Variants of an antibody Fv against a cyclic nucleotide-binding domain-containing protein

The target, a cyclic nucleotide-binding domain-containing protein: MFSQFRNKFPLTNEKWLEYTGYFNRVEIPAKTTLLEEGEISKKLFIIEKGCIRVWFNNNGKDLTTQFFFENQSVASIESFMKKIPSPVVVETIEPAIVWWIHKNDLDKILDEIKEIPELRERLINMLFERTFDYMKYFVSFIKDSPTQRYLNLIEERPQIIQRVPQHYIASYLGVTTVHLSRIKSKLLHNK

The starting Fv, with heavy (HC) and light (LC) chains each numbered sequentially: VH: QVELVQSGAEVKKPGESLKISCKGSGYTFTIYPIGWVRQAPGKGLEWMGIINPRDGVTRYSPSFQGQVTISADKSISTAYLQWSSLKASDTAMYYCATIDALKGVPEYWGQGTLVTVSS VL: DIALTQPASVSGSPGQSITISCTGTSSDIGDINDVSWYQQHPGKAPKLMIYDDNKRASGVSNRFSGSKSGNTASLTISGLQAEDEADYYCSSRVSYTKSIVFGGGTKLTVL

Co-folded model of the target and the binder:
């Protein structure tokens, strides 16, 4: 499972087996809640197969912040790091195979890795790359219309368009399903 | 309807070998790890170890590492606990249990197998 | 080394509330380690009652509740009934070995 990551970390085979041994593989159905809003996050998930949605309830309205797919990690990061109630729900939206690690074990790994300069640098670079991705999303949400954000999905994240049910896409774009239908219809009309 | 059915009670002498079984039914056996728990007479519960039947990977409690062997045969939906040389201190009730994938704890338990080791 | 400490016994009268404590080190319990509670009647296998500190297992009465503060977890049984008389075990998971640590158990007697 983790073989795609093996060469990114100069670890001995013994240490690699130790670290990967902290993870727990689970097969779970679609629409399974992995973390409730208000719960303190204690698990980080890595997706082998499937899709995970991160969302929150806004006065009875479902709003999606992100979708995650194979080989991505996901957690309610602020809740996980600060031990505070999660502002979001983490939920599968299709049948999934995930690996999860408890915060205690991840903290042990990170404490050991950060004392090794090459591994520390790799960890820092991975964190910056995630940050850059979120910054791109944030800038787009401010500057682009819902129609342009939908076009951006088609171009940049086509697996969302291909795999994710329309009502979750509408939730992600911050529009109603009726509004999403209008956007799609207008684009087919080619005006 | 997860069900775990364990093999019958055993009476053994010190130095003898023993293999007890835990057969799962009512679910796909490879979905849940199987854990083993010991309970000596009049005593509490002690964690022994876990096996994932999908790939055969085992983990042992430090107290039981090298003392027992945990194995599984997924073709017959059965997990095993075995000793190469029993001791009188191995006298106990032994339970198997499914480990829920997300809870990470024993959930569905077998009925137990009483093992008595006496000279 | 690793131990969860429970009182050996507690007792209560029908209708009362009782609390069973479970104390360990910060590495055994702490803020983020998850505590579970098991009920065991004589001659029976244990039954999962509470997991993740305070979540009831399927089919468990709302008279059972769990909580955790610092390195101490608590099981509270309200409206005590005769069938609640059993042994109760707390547990915590030590995840790097995937080991579970059980407390010594508490015998609950209903008077």
């Amino acid at each position: 499972m983790f073989s795609q990551f093996r060469n990114k970390f100069p670890l001995t085979n013994e240490k690699w087996l130790e670290y990967t041994g902290y993870f727990n593989r689970v097969e779970i159905p679609a629409k399974t809640t992995l973390l409730e809003e208000g719960e303190i996050s204690k698990k980080l998930f890595i997706i082998e197969k499937g899709c995970i949605r991160v969302w929150f309830n806004n006065n009875g309205k479902d709003l999606t912040t992100q979708f995650f797919f194979e080989n991505q990690s996901v957690a309610s990061i602020e809740s996980f790091m600060k031990k505070i109630p999660s502002p979001v729900v983490v939920e599968t939206i299709e049948p999934a195979i995930v690996w999860w690690i408890h915060k205690n074990d991840l903290d042990k790994i990170l404490d050991e890795i950060k004392e090794i300069p090459e591994l520390r640098e790799r960890l820092i670079n991975m964190l910056f790359e995630r940050t850059f991705d979120y910054m791109k999303y944030f800038v787009s949400f401010i500057k682009d219309s819902p129609t342009q954000r939908y076009l951006n999905l088609i171009e940049e994240r086509p697996q969302i368009i291909q795999r994710v049910p329309q009502h979750y896409i509408a939730s992600y774009l911050g529009v109603t399903t009726v509004h999403l239908s209008r956007i799609k219809s207008k684009l087919l009309h080619n005006k | 309807q997860v069900e775990l059915v364990q093999s019958g009670a055993e009476v053994k002498k010190p130095g003898e070998s023993l293999k007890i079984s835990c057969k799962g039914s009512g679910y796909t056996f490879t979905i849940y790890p199987i854990g083993w728990v010991r309970q000596a007479p009049g005593k509490g519960l002690e964690w022994m170890g876990i096996i994932n039947p999908r790939d055969g990977v085992t983990r042992y409690s430090p107290s039981f590492q090298g003392q027992v062997t945990i194995s599984a045969d997924k073709s017959i939906s059965t997990a095993y606990l075995q000793w190469s040389s029993l001791k009188a201190s191995d006298t106990a009730m032994y339970y198997c249990a499914t480990i829920d994938a997300l809870k990470g704890v024993p959930e569905y338990w077998g009925q137990g197998t009483l093992v008595t080791v006496s000279s | 080394d690793i131990a969860l400490t429970q009182p050996a016994s507690v007792s209560g009268s029908p209708g009362q509330s009782i609390t069973i404590s479970c104390t360990g080190t910060s590495s055994d319990i702490g803020d983020i380690n998850d505590v579970s509670w098991y009920q065991q009647h004589p001659g029976k296998a244990p039954k999962l009652m509470i997991y993740d500190d305070n979540k009831r297992a399927s089919g468990v009465s709302n008279r059972f509740s769990g909580s955790k503060s610092g390195n101490t977890a608590s099981l509270t049984i309200s409206g005590l009934q005769a069938e609640d008389e059993a042994d109760y075990y707390c547990s915590s998971r030590v995840s790097y070995t995937k080991s579970i640590v059980f407390g010594g158990g508490t015998k609950l007697t209903v008077l």

All structures and binding outcomes described here were computational predictions, and none came from an assay.

1. The first step put histidine in place of HC Leu102, a CDR-H3 residue resting against target Val26, Ile28 and Leu34, and threonine in place of LC Asn33, which hydrogen-bonded from CDR-L1 to target Asn104. The variant ranked far lower than the starting design, which remained the parent sequence. No reliable binding pose emerged. A polar ring may have suited the aliphatic patch poorly, but the effects of the two swaps could not be separated.

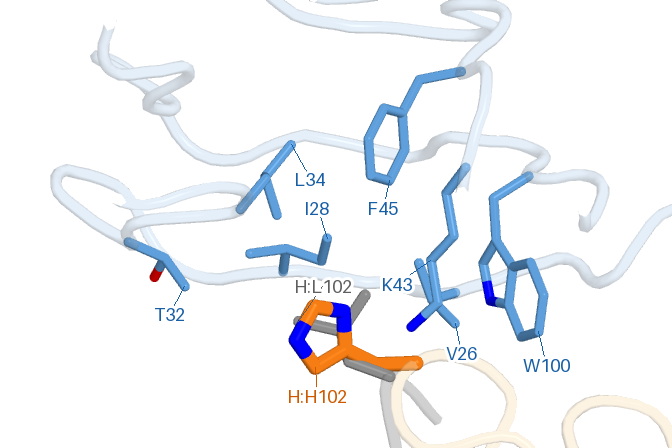
Histidine in place of HC Leu102, with the old side chain gray, the new one orange and target residues, including Val26, Ile28 and Leu34, blue. Throughout, dashed lines are the polar contacts of just the one model drawn; the discussion ignores those that don't recur across predictions.

2. Asparagine replaced HC Arg54 (CDR-H2), which formed a salt bridge with target Glu27; isoleucine replaced HC Leu102 on the aliphatic patch; and threonine replaced LC Tyr96 (CDR-L3), which lay against target Tyr22 and made a backbone hydrogen bond to Asp105. Together the swaps were expected to reduce affinity greatly and were discarded. The complex could not be modelled with confidence, so any blame on the β-branched side chains or the missing charge remained conjecture.

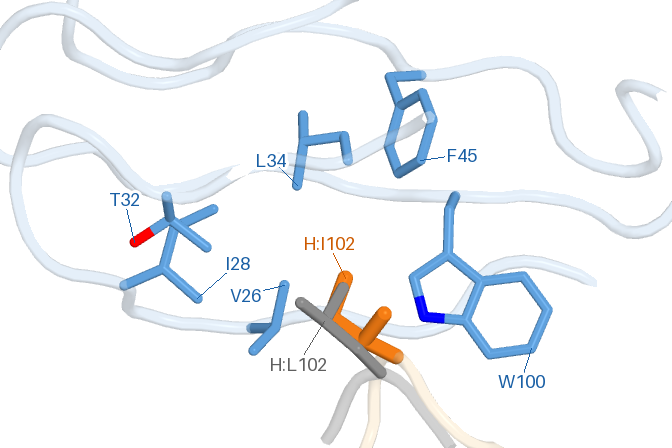
Isoleucine in place of HC Leu102, with target Val26, Ile28, Leu34 and Phe45.

3. Glutamine alone was tried in place of HC Arg54, which paired with target Glu27 but also sat near the positively charged Arg25. The ranking was essentially unchanged, and arginine stayed. Glutamine only grazed both target residues, suggesting that the lost attraction and the relieved repulsion roughly cancelled.

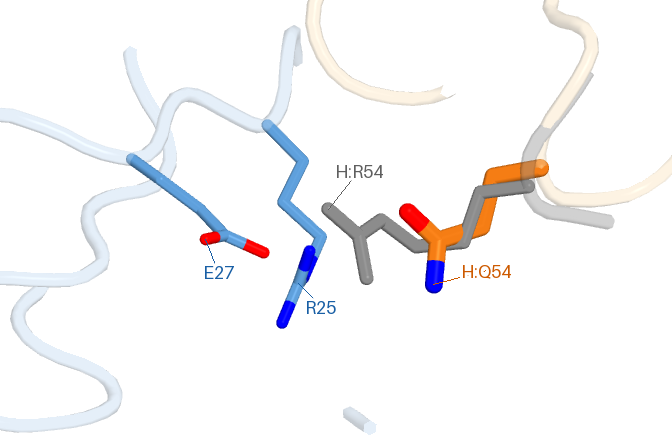
Glutamine in place of HC Arg54, with target Arg25 and Glu27.

4. Phenylalanine replaced LC Arg93, a CDR-L3 residue in marginal contact with target Asn24 and Trp100. This variant ranked far higher and became the parent sequence. The ring packed against both residues, probably offering the tryptophan a better partner than a flexible, charged chain had. Elsewhere, HC Leu102 reached target Phe45, LC Asn33 met target His102 and LC Asp34 gained a salt bridge with target Lys43. LC Ile32 lost its packing against target Asn104, and LC Ser95 its hydrogen bond to target Asp105.

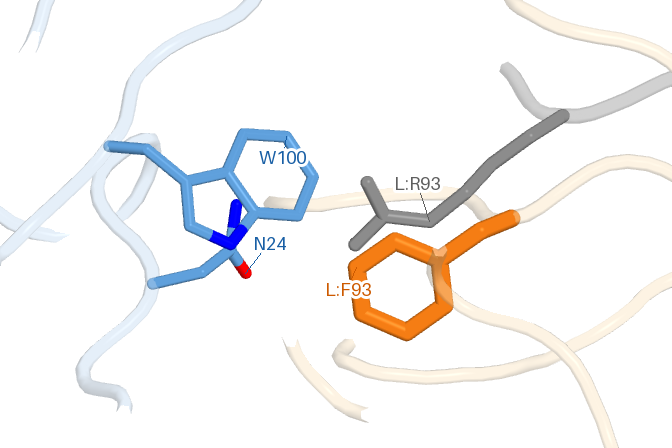
Phenylalanine in place of LC Arg93, with target Asn24 and Trp100.

5. Glutamate was put in place of HC Leu102, now seated against target Leu34 and Phe45. The swap was expected to reduce affinity sharply, and leucine was retained. No dependable pose was obtained, but the likely cost was forcing a carboxylate away from water and onto a hydrophobic surface.

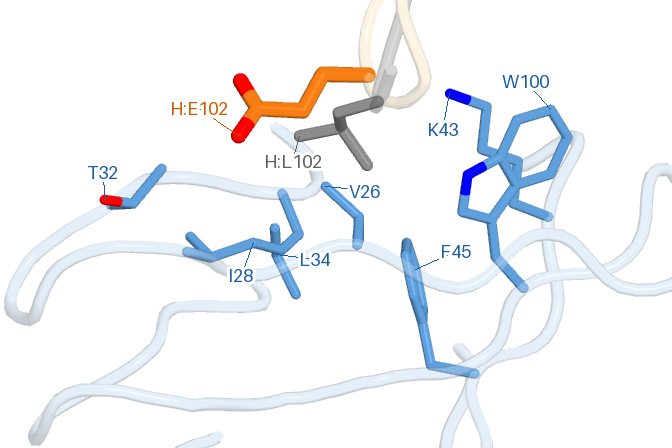
Glutamate in place of HC Leu102, with target Val26, Leu34, Lys43 and Phe45.

6. Methionine replaced HC Ala101 (CDR-H3), which touched target Val26 and made a backbone hydrogen bond to Trp100, and threonine replaced LC Ile29 (CDR-L1), which had no persistent target contact. The pair ranked higher, and both swaps entered the parent sequence. Methionine kept alanine's interactions, while threonine stayed off the target. The longer nonpolar chain may have covered Val26 better, although neither swap was tested alone.

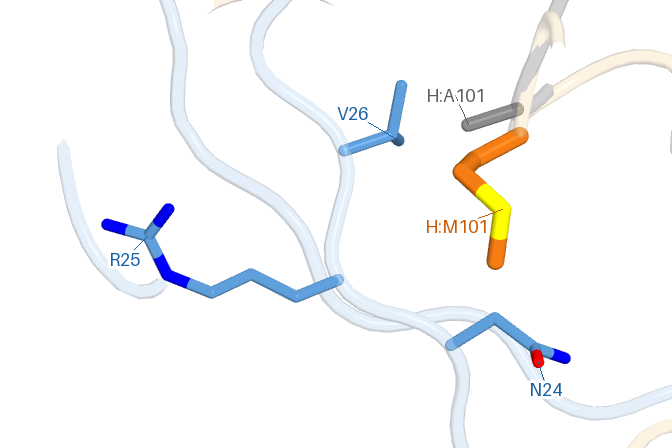
Methionine in place of HC Ala101, with target Asn24, Arg25 and Val26.

7. This step put glutamine in place of LC Ile32, which brushed target Asn104; threonine in place of LC Asn33, which touched target His102 and hydrogen-bonded to Asn104; and leucine in place of LC Tyr96, which covered target Glu18, Gly21 and Tyr22. The variant ranked about level with the parent sequence and was not adopted. Glutamine gained packing and a backbone hydrogen bond with Asn104, threonine scarcely reached that residue, and leucine held Gly21 and Tyr22 but not Glu18. The gains may have offset the losses.

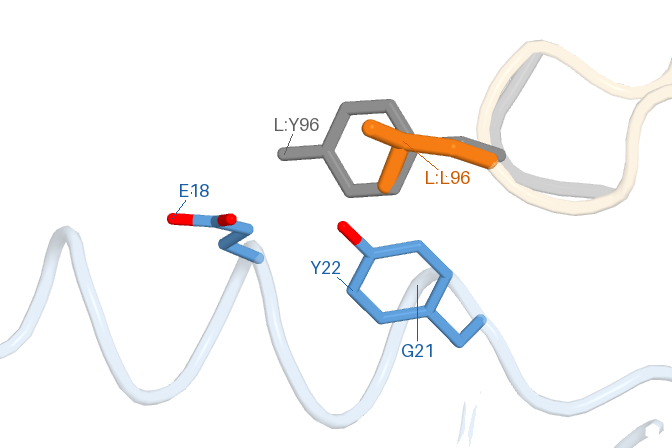
Leucine in place of LC Tyr96, with target Glu18, Gly21 and Tyr22.

8. Serine replaced LC Asp53 (CDR-L2), a salt-bridge partner of target Lys42, and asparagine replaced LC Lys98 (CDR-L3), which hydrogen-bonded to target Asn24 and the backbone of Gly21 and Phe23. The result ranked far lower and was set aside. Serine had no lasting contact and asparagine hardly reached Asn24, although LC Asp34 gained packing against target Lys42. Removing two polar anchors probably explained the drop, in unknown shares.

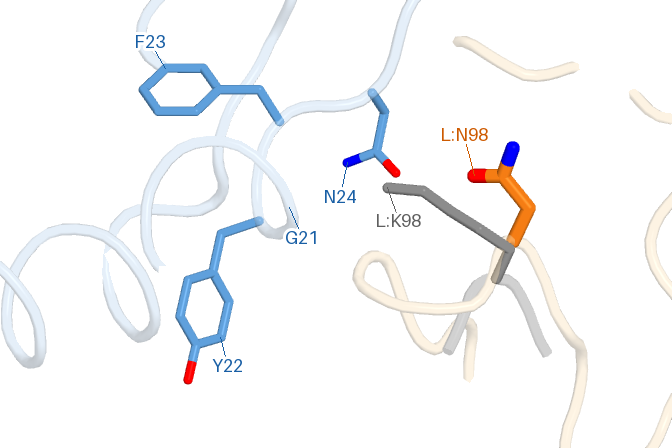
Asparagine in place of LC Lys98, with target Gly21, Tyr22, Phe23 and Asn24.

9. Serine was tried in place of LC Asn54, a CDR-L2 residue without a consistent target contact. Predicted affinity was about the same, and the parent sequence stood. Serine did not engage the target either, which likely accounted for the indifference.

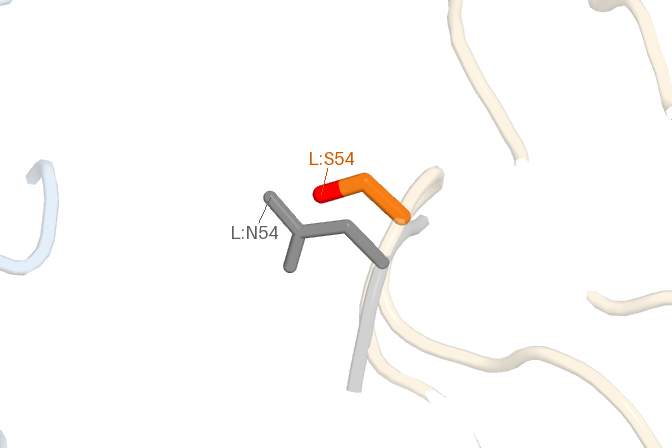
Serine in place of LC Asn54, with no target residue near enough to be drawn.

10. Tyrosine replaced HC Leu102, which lay on target Leu34 and Phe45, and arginine replaced LC Asp53, which paired with target Lys42. These swaps were expected to reduce affinity greatly and were not kept. Tyrosine added contacts with target Val26, Lys43 and Trp100 and a hydrogen bond to the Leu34 backbone, but HC Met101 lost its hold on Val26. Arginine brought a positive charge close to Lys42. Repulsion, crowding within CDR-H3 or both may have outweighed the gains, which included a salt bridge from LC Asp28 to target Lys108.

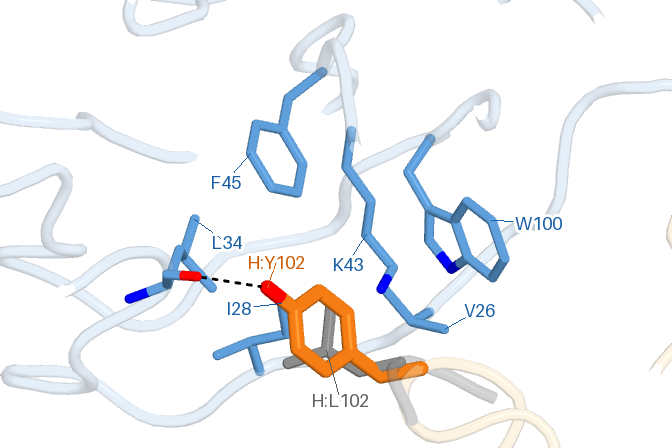
Tyrosine in place of HC Leu102, with target Val26, Leu34, Lys43, Phe45 and Trp100.

11. Tryptophan went in place of HC Met101, which contacted target Val26 and Trp100; lysine in place of HC Leu102, on target Leu34 and Phe45; and glutamine in place of LC Asn33, on target His102 and Asn104. The combination ranked far lower and was rejected. In a shifted pose, tryptophan spread over target Val26, Ile28, Thr32 and Leu34 but lacked the backbone hydrogen bond to Trp100. Lysine bonded to the backbone of target Thr33, and glutamine kept His102 while bonding to Asp105. Bulk and charge had plausibly unseated CDR-H3.

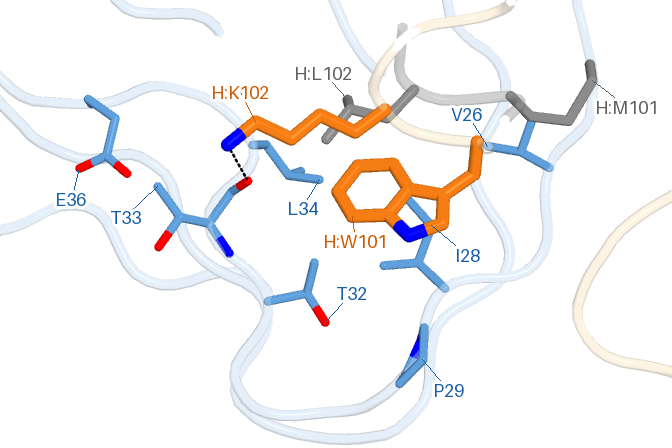
Tryptophan and lysine in place of HC Met101 and Leu102, with the old binder laid onto the new pose beside target Val26, Ile28, Thr32, Thr33 and Leu34.

12. Leucine replaced LC Asp31 (CDR-L1), which skimmed target Asn104; glutamine replaced LC Asp53, the partner of target Lys42; and alanine replaced LC Ser95 (CDR-L3), which hydrogen-bonded to target Asn24. Ranking far lower, the variant left the parent sequence in place. Leucine made no stable contact, and glutamine and alanine made only faint ones. The lost salt bridge and hydrogen bond were the likely causes, even though LC Asp52 now paired with target Lys42.

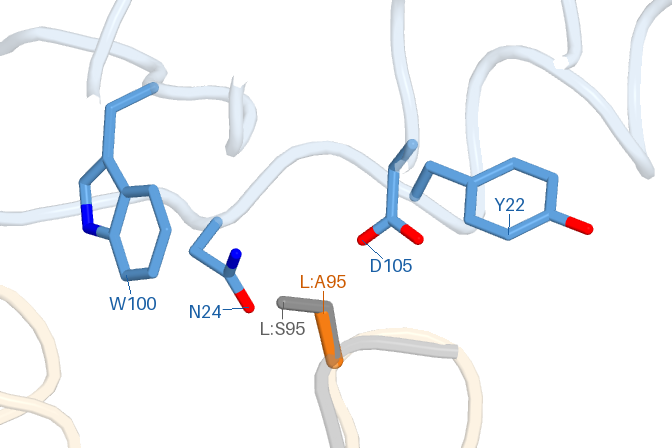
Alanine in place of LC Ser95, with target Tyr22, Asn24, Trp100 and Asp105.

13. Tyrosine was put in place of LC Ile32, in glancing contact with target Asn104, and glycine in place of LC Phe93, which pressed against target Asn24 and Trp100. The pair was expected to reduce affinity steeply and was dropped. Neither new residue held the target, and the pose moved. LC Asn33 and Ser95 lost their hydrogen bonds, and LC Tyr96 left target Glu18, suggesting that the ring had helped position its neighbours.

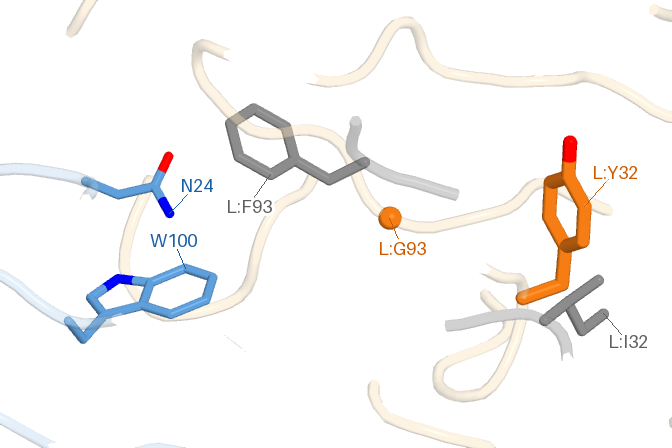
Glycine in place of LC Phe93 and tyrosine in place of LC Ile32, with target Asn24 and Trp100.

14. At the same positions, leucine replaced LC Ile32 near target Asn104, and tyrosine replaced LC Phe93 against target Asn24 and Trp100. The ranking hardly moved, so the parent sequence was retained. Leucine remained peripheral, while tyrosine preserved the packing and added a hydrogen bond to Asn24. The aromatic ring appeared to be what mattered, since neither this bond nor new CDR-L1 contacts with target Asn104 and Lys108 brought a net gain.

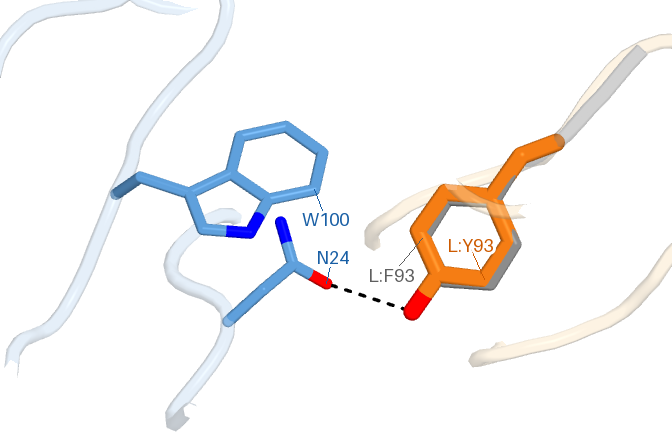
Tyrosine in place of LC Phe93, with target Asn24 and Trp100.

15. Glutamate replaced LC Asp53, paired with target Lys42, and proline replaced LC Phe93, seated on target Asn24 and Trp100. This variant ranked far lower and was not carried forward. Glutamate maintained the salt bridge, but proline had no sustained contact. LC Asp34 also lost its bonds to target Lys42 and His102, and LC Ser95 switched from target Asn24 to Asp105. As in step 13, the missing aromatic ring was the more plausible cause.

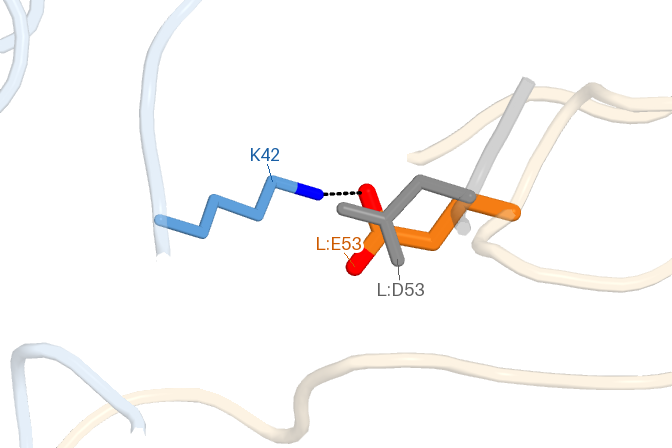
Glutamate in place of LC Asp53, with target Lys42.

16. Histidine went in place of HC Tyr32 (CDR-H1), aspartate in place of HC Asn52 (CDR-H2) and alanine in place of HC Gly104 (CDR-H3); none of the old residues touched the target consistently. The swaps were expected to enhance affinity, and all three were kept. Only alanine gained a contact, settling against target Trp100. Its methyl group may have filled a gap or stiffened the loop, but indirect effects of the other swaps could not be excluded.

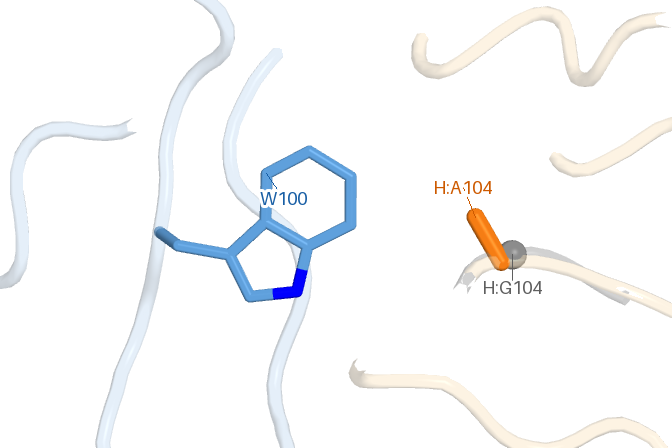
Alanine in place of HC Gly104, with target Trp100.

The best design overall combined the swaps of steps 4, 6 and 16 and ranked far higher than the start: VH: QVELVQSGAEVKKPGESLKISCKGSGYTFTIHPIGWVRQAPGKGLEWMGIIDPRDGVTRYSPSFQGQVTISADKSISTAYLQWSSLKASDTAMYYCATIDMLKAVPEYWGQGTLVTVSS VL: DIALTQPASVSGSPGQSITISCTGTSSDTGDINDVSWYQQHPGKAPKLMIYDDNKRASGVSNRFSGSKSGNTASLTISGLQAEDEADYYCSSFVSYTKSIVFGGGTKLTVL

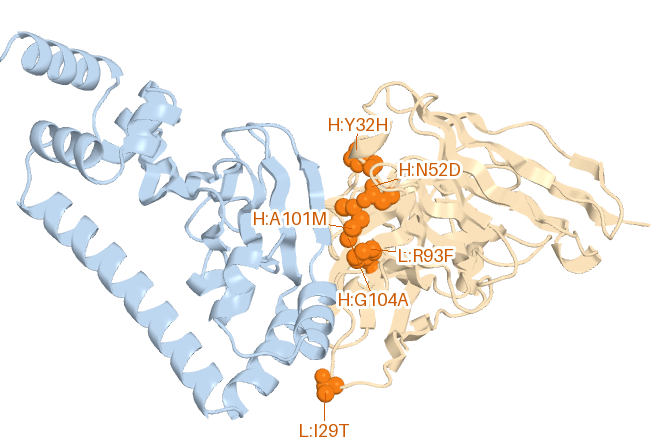
The whole final complex, with the target pale blue, the binder pale orange and side chains that differ from the start as orange spheres.

The predictions favored nonpolar packing on the target's strands around Trp100. The clearest preference was for an aromatic ring, phenylalanine or tyrosine, at LC position 93. In CDR-H3 they favored HC Leu102 against target Leu34 and Phe45, flanked by HC Met101 on target Val26 and HC Ala104 on target Trp100, although the flanking swaps were only assessed alongside others. Around this core, the higher-ranking designs kept acidic LC Asp34 and Asp53 facing target Lys42, and hydrogen-bonding LC Ser95 and Lys98 near target Asn24. HC position 54 and LC positions 32, 33, 54 and 96 appeared to tolerate some change. The predictions disfavored charge at HC position 102 and loss of the aromatic ring at LC position 93. On the evidence of combined swaps only, they also disfavored other replacements for HC Leu102 and removal or reversal of the charge on LC Asp53.